Q: The target is the ribonuclease VapC from Sphingomonas: MLVVDASVVVKALTREVGTEAARALIFSADDILAPSLVTLEVAGALSKKVRYYGLPIDTALTAMGALPEFISEYVPTDTLIERSLRLSVHLSHAIQDCVYLALAIERNCILATSDLKFAGKVRAGGLGLHLVIPGEPL

The starting minibinder is: MSSKKRTQKEKDEMKLNKLAIFFKIRDPGKLELIKALKNGDYEKMVEVLKKYEDFPTYVLEFLKELLKRRAGDYSKAIEVIEELLEEKKQ

Predicted structure:
């Protein structure tokens, strides 16, 4: 089981630095999990790529249609809020990112993230066993 | 609680589906590889592999192991047929 955040999903579904590392990690996992919030966050990231970085809208819409095809389970974000709040306070970090970590802890598995600032806070907070950055050894 | 786990065949299908997703968005010509593997069209598979020289290592390693398993399945079936043929000589 692997939890993915929007940073990893967007890398896997577009062409940018880290795409192949994100794809290799997603490919290796048996089950891909995410909070239901992931859909909005991926759409937000793809919207920015269309508006500012020349991504065609049809490519972004195709990527959005592909998302449910490889997510094995969407977990309702509302079921993760108490743990997410505790993590946000513990790590001194925005709760939106902590929702993904909360899911990984709840399911006793690993969060894949490309957010190095968040990853640093998670590791400094003693939770590094629940986190991997694509391209790192497992 | 039941601890039913996925079979190797189911895992292979999930991996083929992930590759189809990756190719569909950025490399649609590579989708012919997935189609060829599902149809057992190994001549087409070799053609596509030679056409695109930029397949990642994890893809090539997966394809190698998948084909080894299929070859092993054929070998096992042949062994059973040989045993049945030998029994008919009695």
């Amino acid at each position: 089981m692997l939890v993915v955040d929007a940073s990893v999903v967007v890398k896997a579904l577009t062409r940018e630095v880290g795409t192949e590392a994100a794809r290799a990690l997603i490919f290796s996992a048996d089950d891909i999990l995410a909070p239901s919030l992931v859909t909005l966050e991926v759409a937000g990231a793809l919207s920015k790529k269309v508006r500012y970085y020349g991504l065609p809208i049809d490519t972004a819409l195709t990527a959005m249609g592909a998302l449910p095809e490889f997510i094995s389970e969407y977990v309702p974000t509302d079921t993760l809020i108490e743990r997410s709040l505790r993590l946000s306070v513990h790590l001194s970090h925005a709760i939106q990112d902590c929702v993904y970590l909360a899911l990984a802890i709840e399911r006793n598995c690993i969060l894949a993230t490309s957010d190095l600032k968040f990853a640093g806070k998670v590791r400094a907070g003693g939770l590094g066993l629940h986190l991997v950055i694509p391209g790192e050894p497992l | 609680m039941s601890s039913k786990k996925r079979t190797q065949k189911e895992k292979d299908e999930m991996k083929l589906n992930k590759l189809a997703i990756f190719f569909k968005i950025r490399d649609p010509g590579k989708l012919e590889l997935i189609k060829a593997l599902k149809n057992g069209d190994y001549e087409k598979m070799v053609e596509v592999l030679k056409k695109y020289e930029d397949f990642p290592t994890y893809v090539l390693e997966f394809l190698k192991e998948l084909l080894k398993r299929r070859a092993g399945d054929y070998s096992k079936a042949i062994e059973v047929i040989e045993e049945l043929l030998e029994e008919k000589k009695q």

A: All structures and binding outcomes here are computational estimates, and none has been measured.

Q: What does p.Met1Gln + p.Arg6His do to the starting binder?

A: It is predicted to boost binding, and this design becomes the current lead. In the binder's opening loop, Gln1 only grazes the target, where Met1 had no steady contact. Arg6 formed a salt bridge with target Asp31; His6 hydrogen-bonds to it and also rests against Asp30. Binder Lys11 gains contact with Asp30, while binder Asn17 and Lys18 gain hydrogen bonds to the backbone of target Glu69 and Asp30, respectively. The shorter histidine may allow a closer fit, though the swaps are not tested separately.

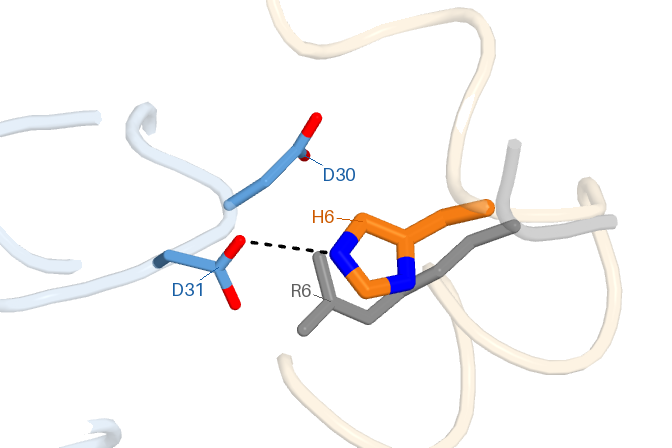
The p.Arg6His swap beside target Asp30 and Asp31, with the old side chain gray, the new one orange and target residues blue. Only one of the repeated predictions is pictured each time, with dashes for its possible hydrogen bonds; some don't hold up in repeat predictions, and the text doesn't count them.

Q: What about p.Gln1Arg + p.Ile21Val?

A: Predicted binding is about the same, so the current lead stays. Arg1 makes no steady contact. In the binder's first helix, Val21 sits against target Glu69 and Phe70 just as isoleucine does, suggesting that a slightly smaller branched side chain can serve here.

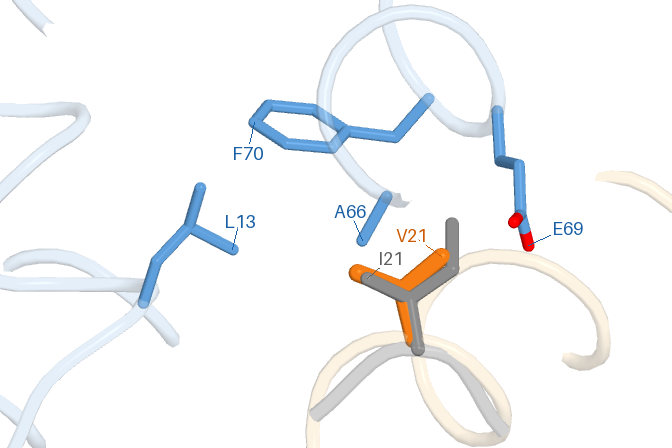
The p.Ile21Val swap with target Leu13, Ala66, Glu69 and Phe70.

Q: How does p.Lys11Arg + p.Phe22Leu fare?

A: Predicted binding is much weaker. Both positions lie in the first helix. Arg11 keeps lysine's contact with target Asp30, but Leu22 touches only target Arg23, whereas phenylalanine also reaches Ile26. The two backbone hydrogen bonds gained in the first step disappear too. Leucine may fill this spot less well than a flat ring, although Arg11 could share the blame.

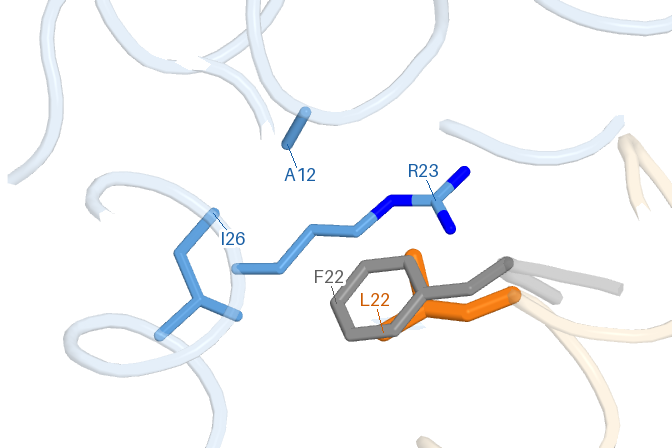
The p.Phe22Leu swap with target Ala12, Arg23 and Ile26.

Q: And p.Lys15Val + p.Ile21Met?

A: This pair is predicted to diminish binding sharply. Val15, in the first helix, still meets target Phe27, while Met21 keeps target Phe70 but loses Glu69. Binder Lys18 slips off Phe27, and the same two backbone hydrogen bonds go. Valine may be a poor substitute for lysine's long chain beside the ring, or flexible methionine may seat less well than a branched residue.

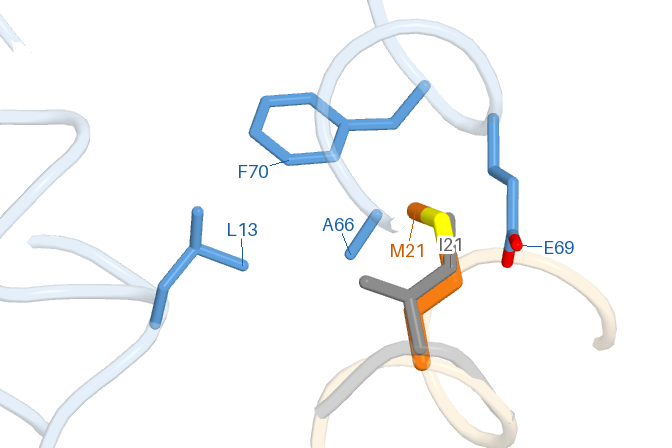
The p.Ile21Met swap with target Leu13, Ala66, Glu69 and Phe70.

Q: What happens with p.Asn17His alone?

A: Predicted binding hardly moves, and the swap is not kept. This first-helix position retains its hydrogen bond to the backbone of target Glu69, and the ring adds contact with that residue. Binder Lys11 gains a salt bridge with target Asp30, but binder Lys18 loses its bond to Asp30's backbone, and binder Ile25 leaves target Ala63. The gains and losses may cancel.

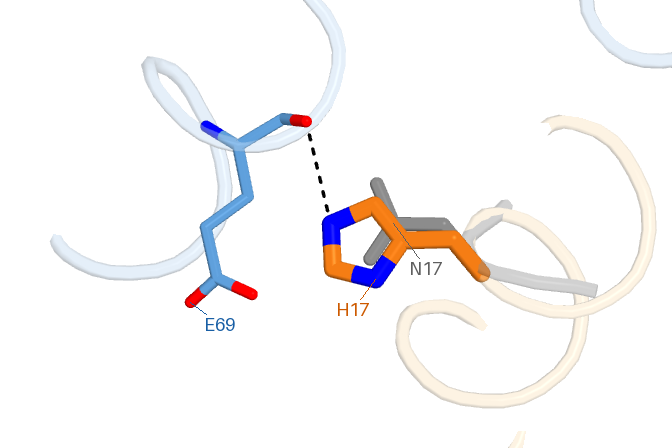
The p.Asn17His swap beside target Glu69.

Q: What does p.Arg26Asp do?

A: Predicted binding is stronger, making this the current lead. Binder Arg26, in the first helix, had a salt bridge with target Glu20 but sat near two other positive charges, target Arg15 and Arg23. Aspartate forms salt bridges with both. Turning repulsion into attraction apparently outweighs the new proximity of like charges with Glu20 and a few lost packing contacts.

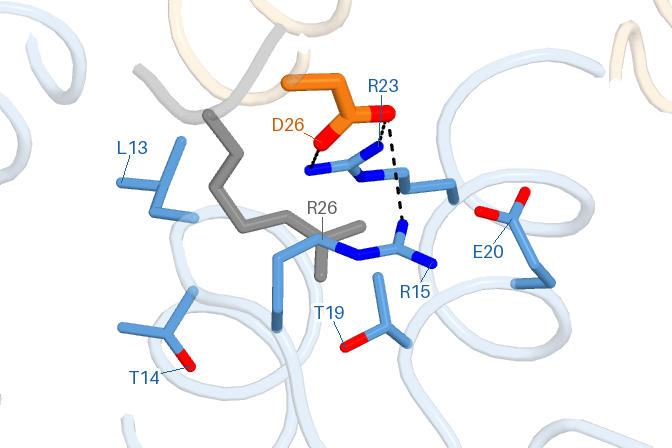
The p.Arg26Asp swap with target Arg15, Glu20, Arg23 and their neighbours.

Q: How about p.Ile25Leu + p.Ala71Gly?

A: These swaps are predicted to boost binding, and both join the current lead. Ile25, in the binder's first helix, touched target Leu13; leucine touches both Leu13 and Ala66. Branching farther from the backbone may help it cover this hydrophobic patch. Binder position 71 is in a loop with no steady target contact before or after, though an indirect effect of glycine remains possible.

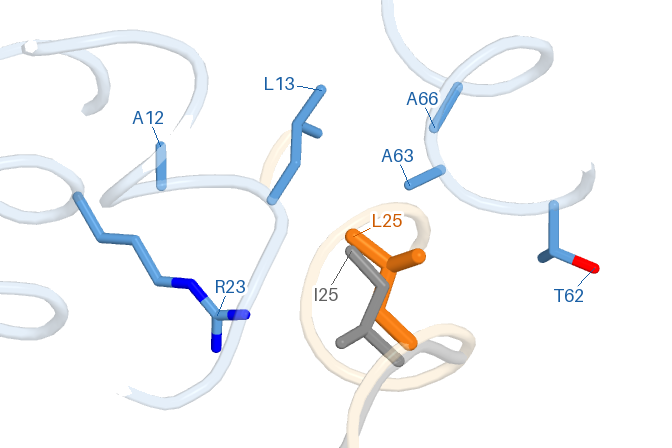
The p.Ile25Leu swap with target Leu13, Ala63, Ala66 and their neighbours.

Q: What comes of p.His6Lys + p.Asp26Lys?

A: Much weaker predicted binding. Lys6 makes a salt bridge with target Asp31 but gives up histidine's contact with Asp30. Lys26 pairs with target Glu20 at the cost of the bridges to Arg15 and Arg23. Both positions turn positive again, and the earlier single swap at binder position 26 suggests that this charge reversal is at least part of the problem.

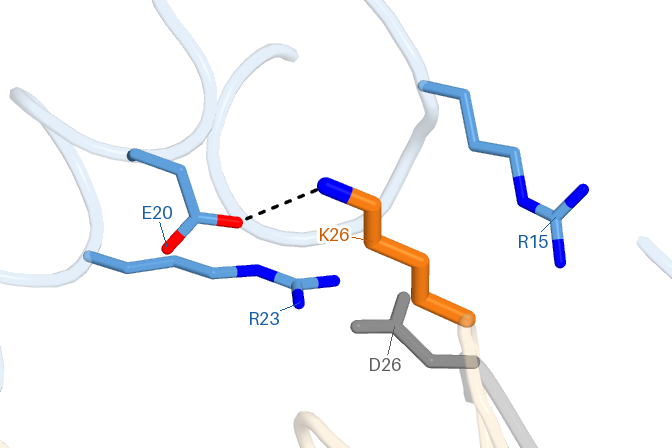
The p.Asp26Lys swap with target Arg15, Glu20 and Arg23.

Q: And p.Lys11Ile + p.Tyr58Lys?

A: The pair is predicted to diminish binding. Ile11 loses lysine's contact with target Asp30. Tyr58, in the binder's fourth helix, lies across target Arg23, Ala24 and Phe27, whereas lysine merely brushes Phe27 and Ser28. Binder Lys15 gains a hydrogen bond to the backbone of Phe27, but that seems too little to replace a broad ring and a positive charge near an aspartate.

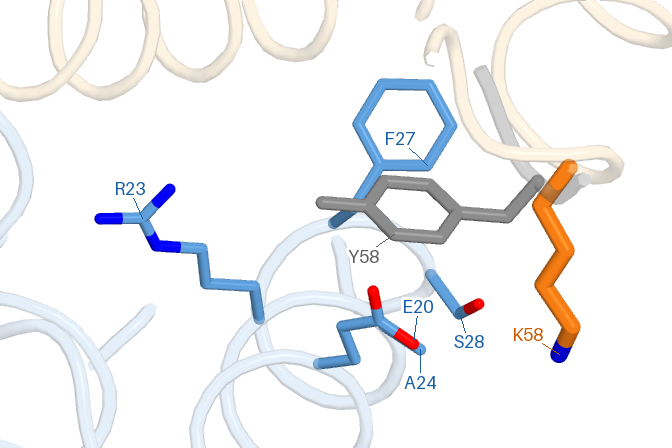
The p.Tyr58Lys swap with target Arg23, Ala24, Phe27, Ser28 and Glu20.

Q: What does p.Ile21Asn + p.Asp26Trp give?

A: Predicted binding is far weaker. Polar Asn21 trades target Phe70 for Ala66 while keeping Glu69. Trp26 spreads over target Thr14, Arg15, Leu55 and Thr59 and hydrogen-bonds to the backbone of Leu13, but it cannot form aspartate's salt bridges. Binder Asp27 picks up a bridge to Arg15, while binder Leu25 loses target Leu13. The added bulk seems not to repay the lost charge pairing and hydrophobic contacts.

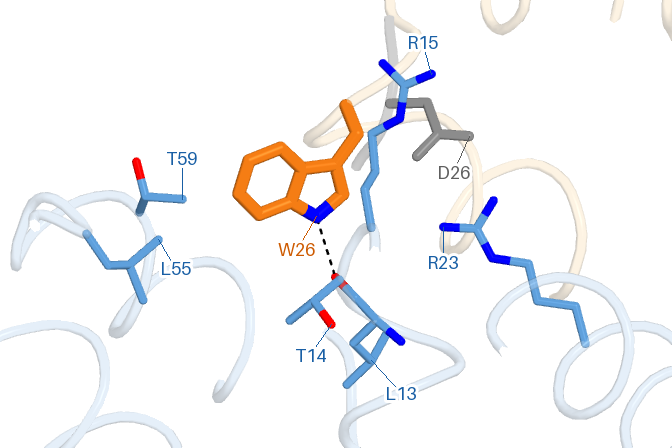
The p.Asp26Trp swap with target Leu13, Thr14, Arg15, Arg23, Leu55 and Thr59.

Q: How does p.Ser3Arg + p.Lys15Ile turn out?

A: It is predicted to diminish binding greatly. In the opening loop, Arg3 rests on target Met1, which serine only grazes. Ile15 still touches target Phe27, but binder Lys18 loses its contact with Phe27 and its bond to the backbone of Asp30. The same losses accompany Val15, so branched residues here may unsettle Lys18, though neither swap is tested alone.

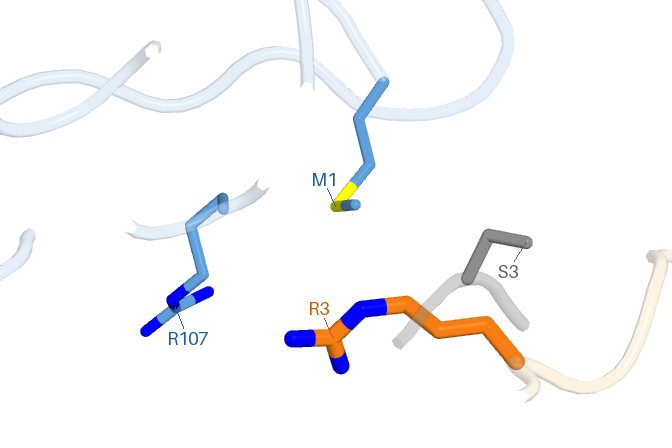
The p.Ser3Arg swap with target Met1 and Arg107.

Q: What about p.Phe22Leu + p.Tyr58Arg?

A: Predicted binding is again much weaker. Leu22 keeps target Arg23 and reaches Phe70, but misses Ile26 as before. Arg58 adds a salt bridge with target Glu20 and retains Arg23 and Ala24, yet loses Phe27. One new charge pair apparently cannot make up for removing two aromatic rings from this partly hydrophobic surface.

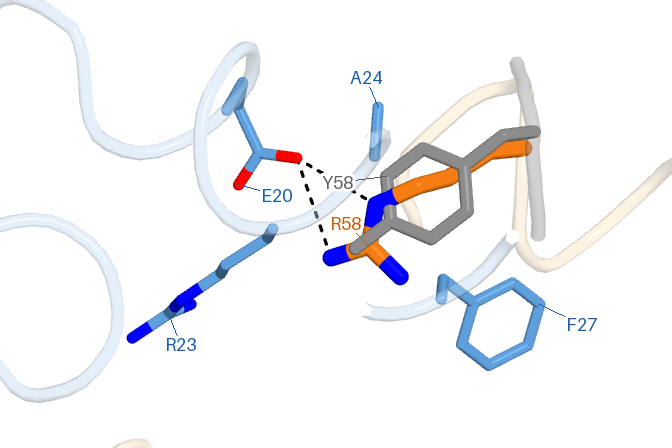
The p.Tyr58Arg swap with target Glu20, Arg23, Ala24 and Phe27.

Q: And p.Lys18Asp by itself?

A: That swap is predicted to diminish binding. From the first helix, Lys18 lies along target Ile26 and Phe27 and hydrogen-bonds to the backbone of Ile26, Ala29 and Asp30. Aspartate only skims Ile26, Phe27 and Phe70. It probably falls short because it lacks both the reach and an amino group to donate hydrogen bonds to backbone carbonyls.

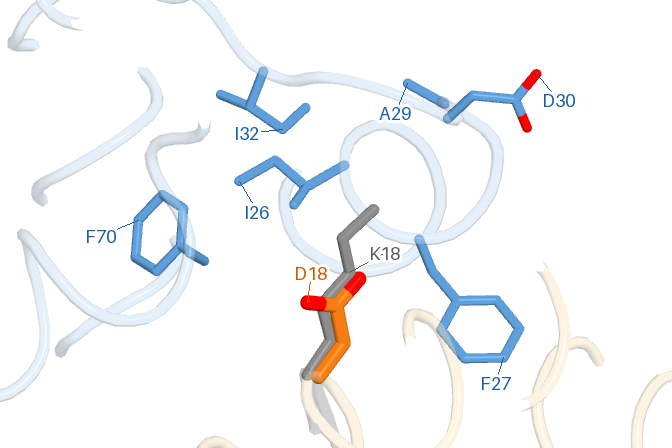
The p.Lys18Asp swap with target Ile26, Phe27, Ala29, Asp30, Ile32 and Phe70.

Q: What is the effect of p.Leu19His + p.Phe22Trp?

A: Predicted binding is far weaker. His19, in the first helix, touches target Phe27 as leucine does. Trp22 keeps target Arg23 and Ile26 and adds Ala12 and Phe70, but binder Lys18 loses Phe27 and its bond to Asp30's backbone. The larger ring may disturb the fit, or polar histidine may suit Phe27 less well than leucine.

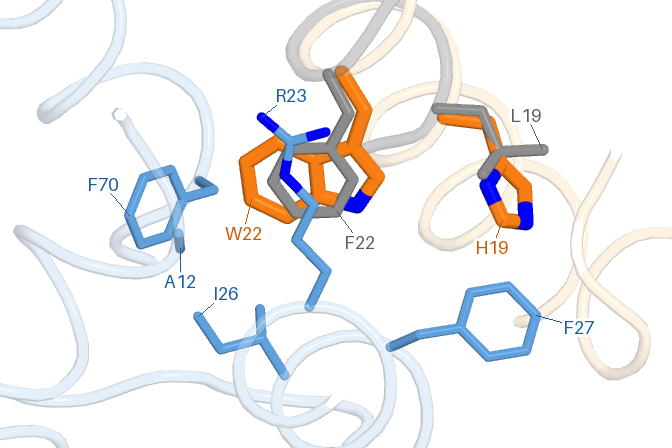
The p.Leu19His + p.Phe22Trp swaps with target Ala12, Arg23, Ile26, Phe27 and Phe70.

Q: How about p.Leu19Phe + p.Thr57Asn?

A: A large drop in binding is predicted. Phe19 still meets target Phe27, and binder position 57, in the fourth helix, has no steady target contact either way. Binder Lys18 loses Phe27, as it does alongside His19, so a ring at position 19 may crowd it. The contacts do not explain so large an effect.

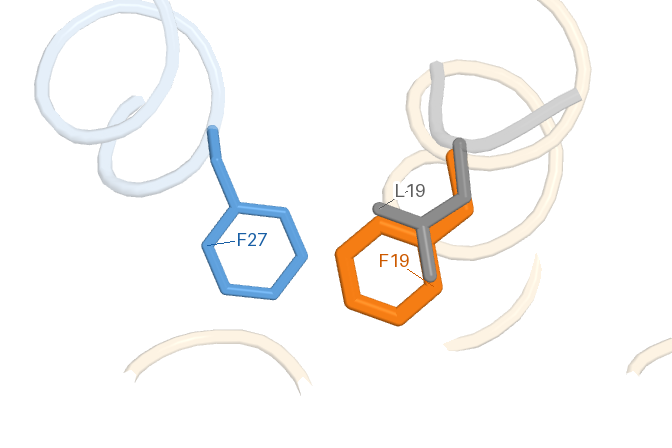
The p.Leu19Phe swap beside target Phe27.

Q: What does p.Lys11Glu + p.Asp26Gln do?

A: Predicted binding is weaker. Glu11 puts a negative charge near target Asp30, where lysine made contact. Neutral Gln26 touches target Thr14 and Arg15 and forms hydrogen bonds there and with Arg23, but aspartate's salt bridges are gone, even though binder Asp27 gains one with Arg15. Both swaps plausibly worsen the charge match.

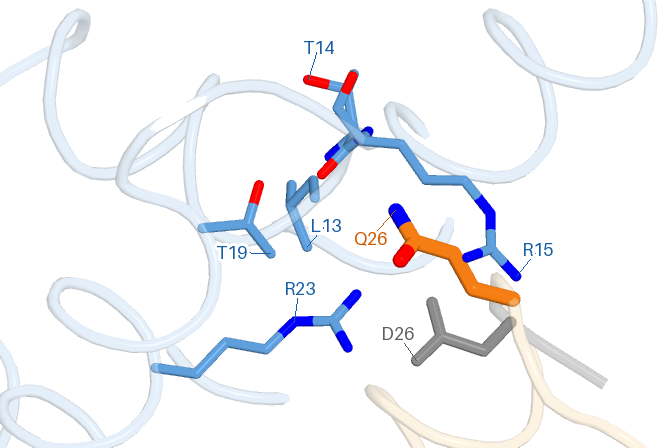
The p.Asp26Gln swap with target Thr14, Arg15, Arg23 and their neighbours.

Q: Which design is best overall?

A: The one from the seventh step, carrying p.Met1Gln + p.Arg6His + p.Ile25Leu + p.Arg26Asp + p.Ala71Gly. Its predicted binding is much stronger than the starting design's, and its interface is modelled with confidence.

Its sequence is: QSSKKHTQKEKDEMKLNKLAIFFKLDDPGKLELIKALKNGDYEKMVEVLKKYEDFPTYVLEFLKELLKRRGGDYSKAIEVIEELLEEKKQ

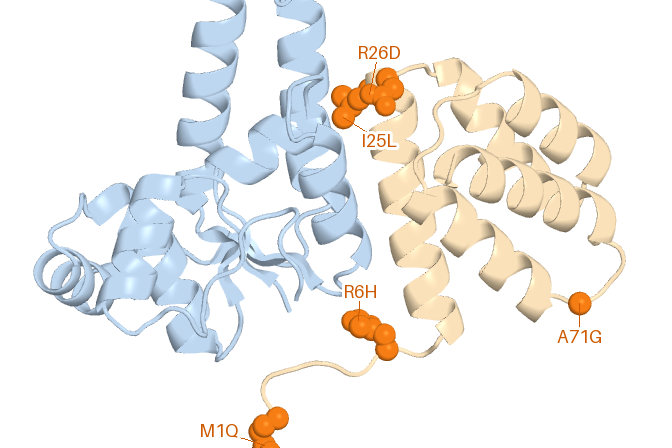
The whole final complex, with the target pale blue, the binder pale orange and side chains that differ from the start as orange spheres.

Q: What does this target want from a binder?

A: The clearest preferences come from single swaps. The predictions favor a negative side chain at binder position 26, facing target Arg15 and Arg23, and a long, positive hydrogen-bond donor, Lys18, reaching the target backbone at Ile26, Ala29 and Asp30.

The rest is inferred mostly from paired swaps. Target Phe27 is surrounded by binder Lys15, Lys18, Leu19, Tyr58 and Phe62, and the predictions favor keeping that mix of carbon chains and rings. They also favor binder Phe22 against target Arg23 and Ile26, Leu25 against Leu13 and Ala66, and isoleucine or valine at binder position 21 against Glu69 and Phe70. Beside target Asp30 and Asp31, the favored binder residues are His6, Lys11 and the untested Met14.

On the binder, the predictions argue against positive or neutral residues at 26, acidic ones at 11 or 18, branched ones at 15, rings at 19, a smaller or larger replacement for Phe22, and a positive chain in place of Tyr58. Matching charge and shape appears to matter more than simply touching more of the target.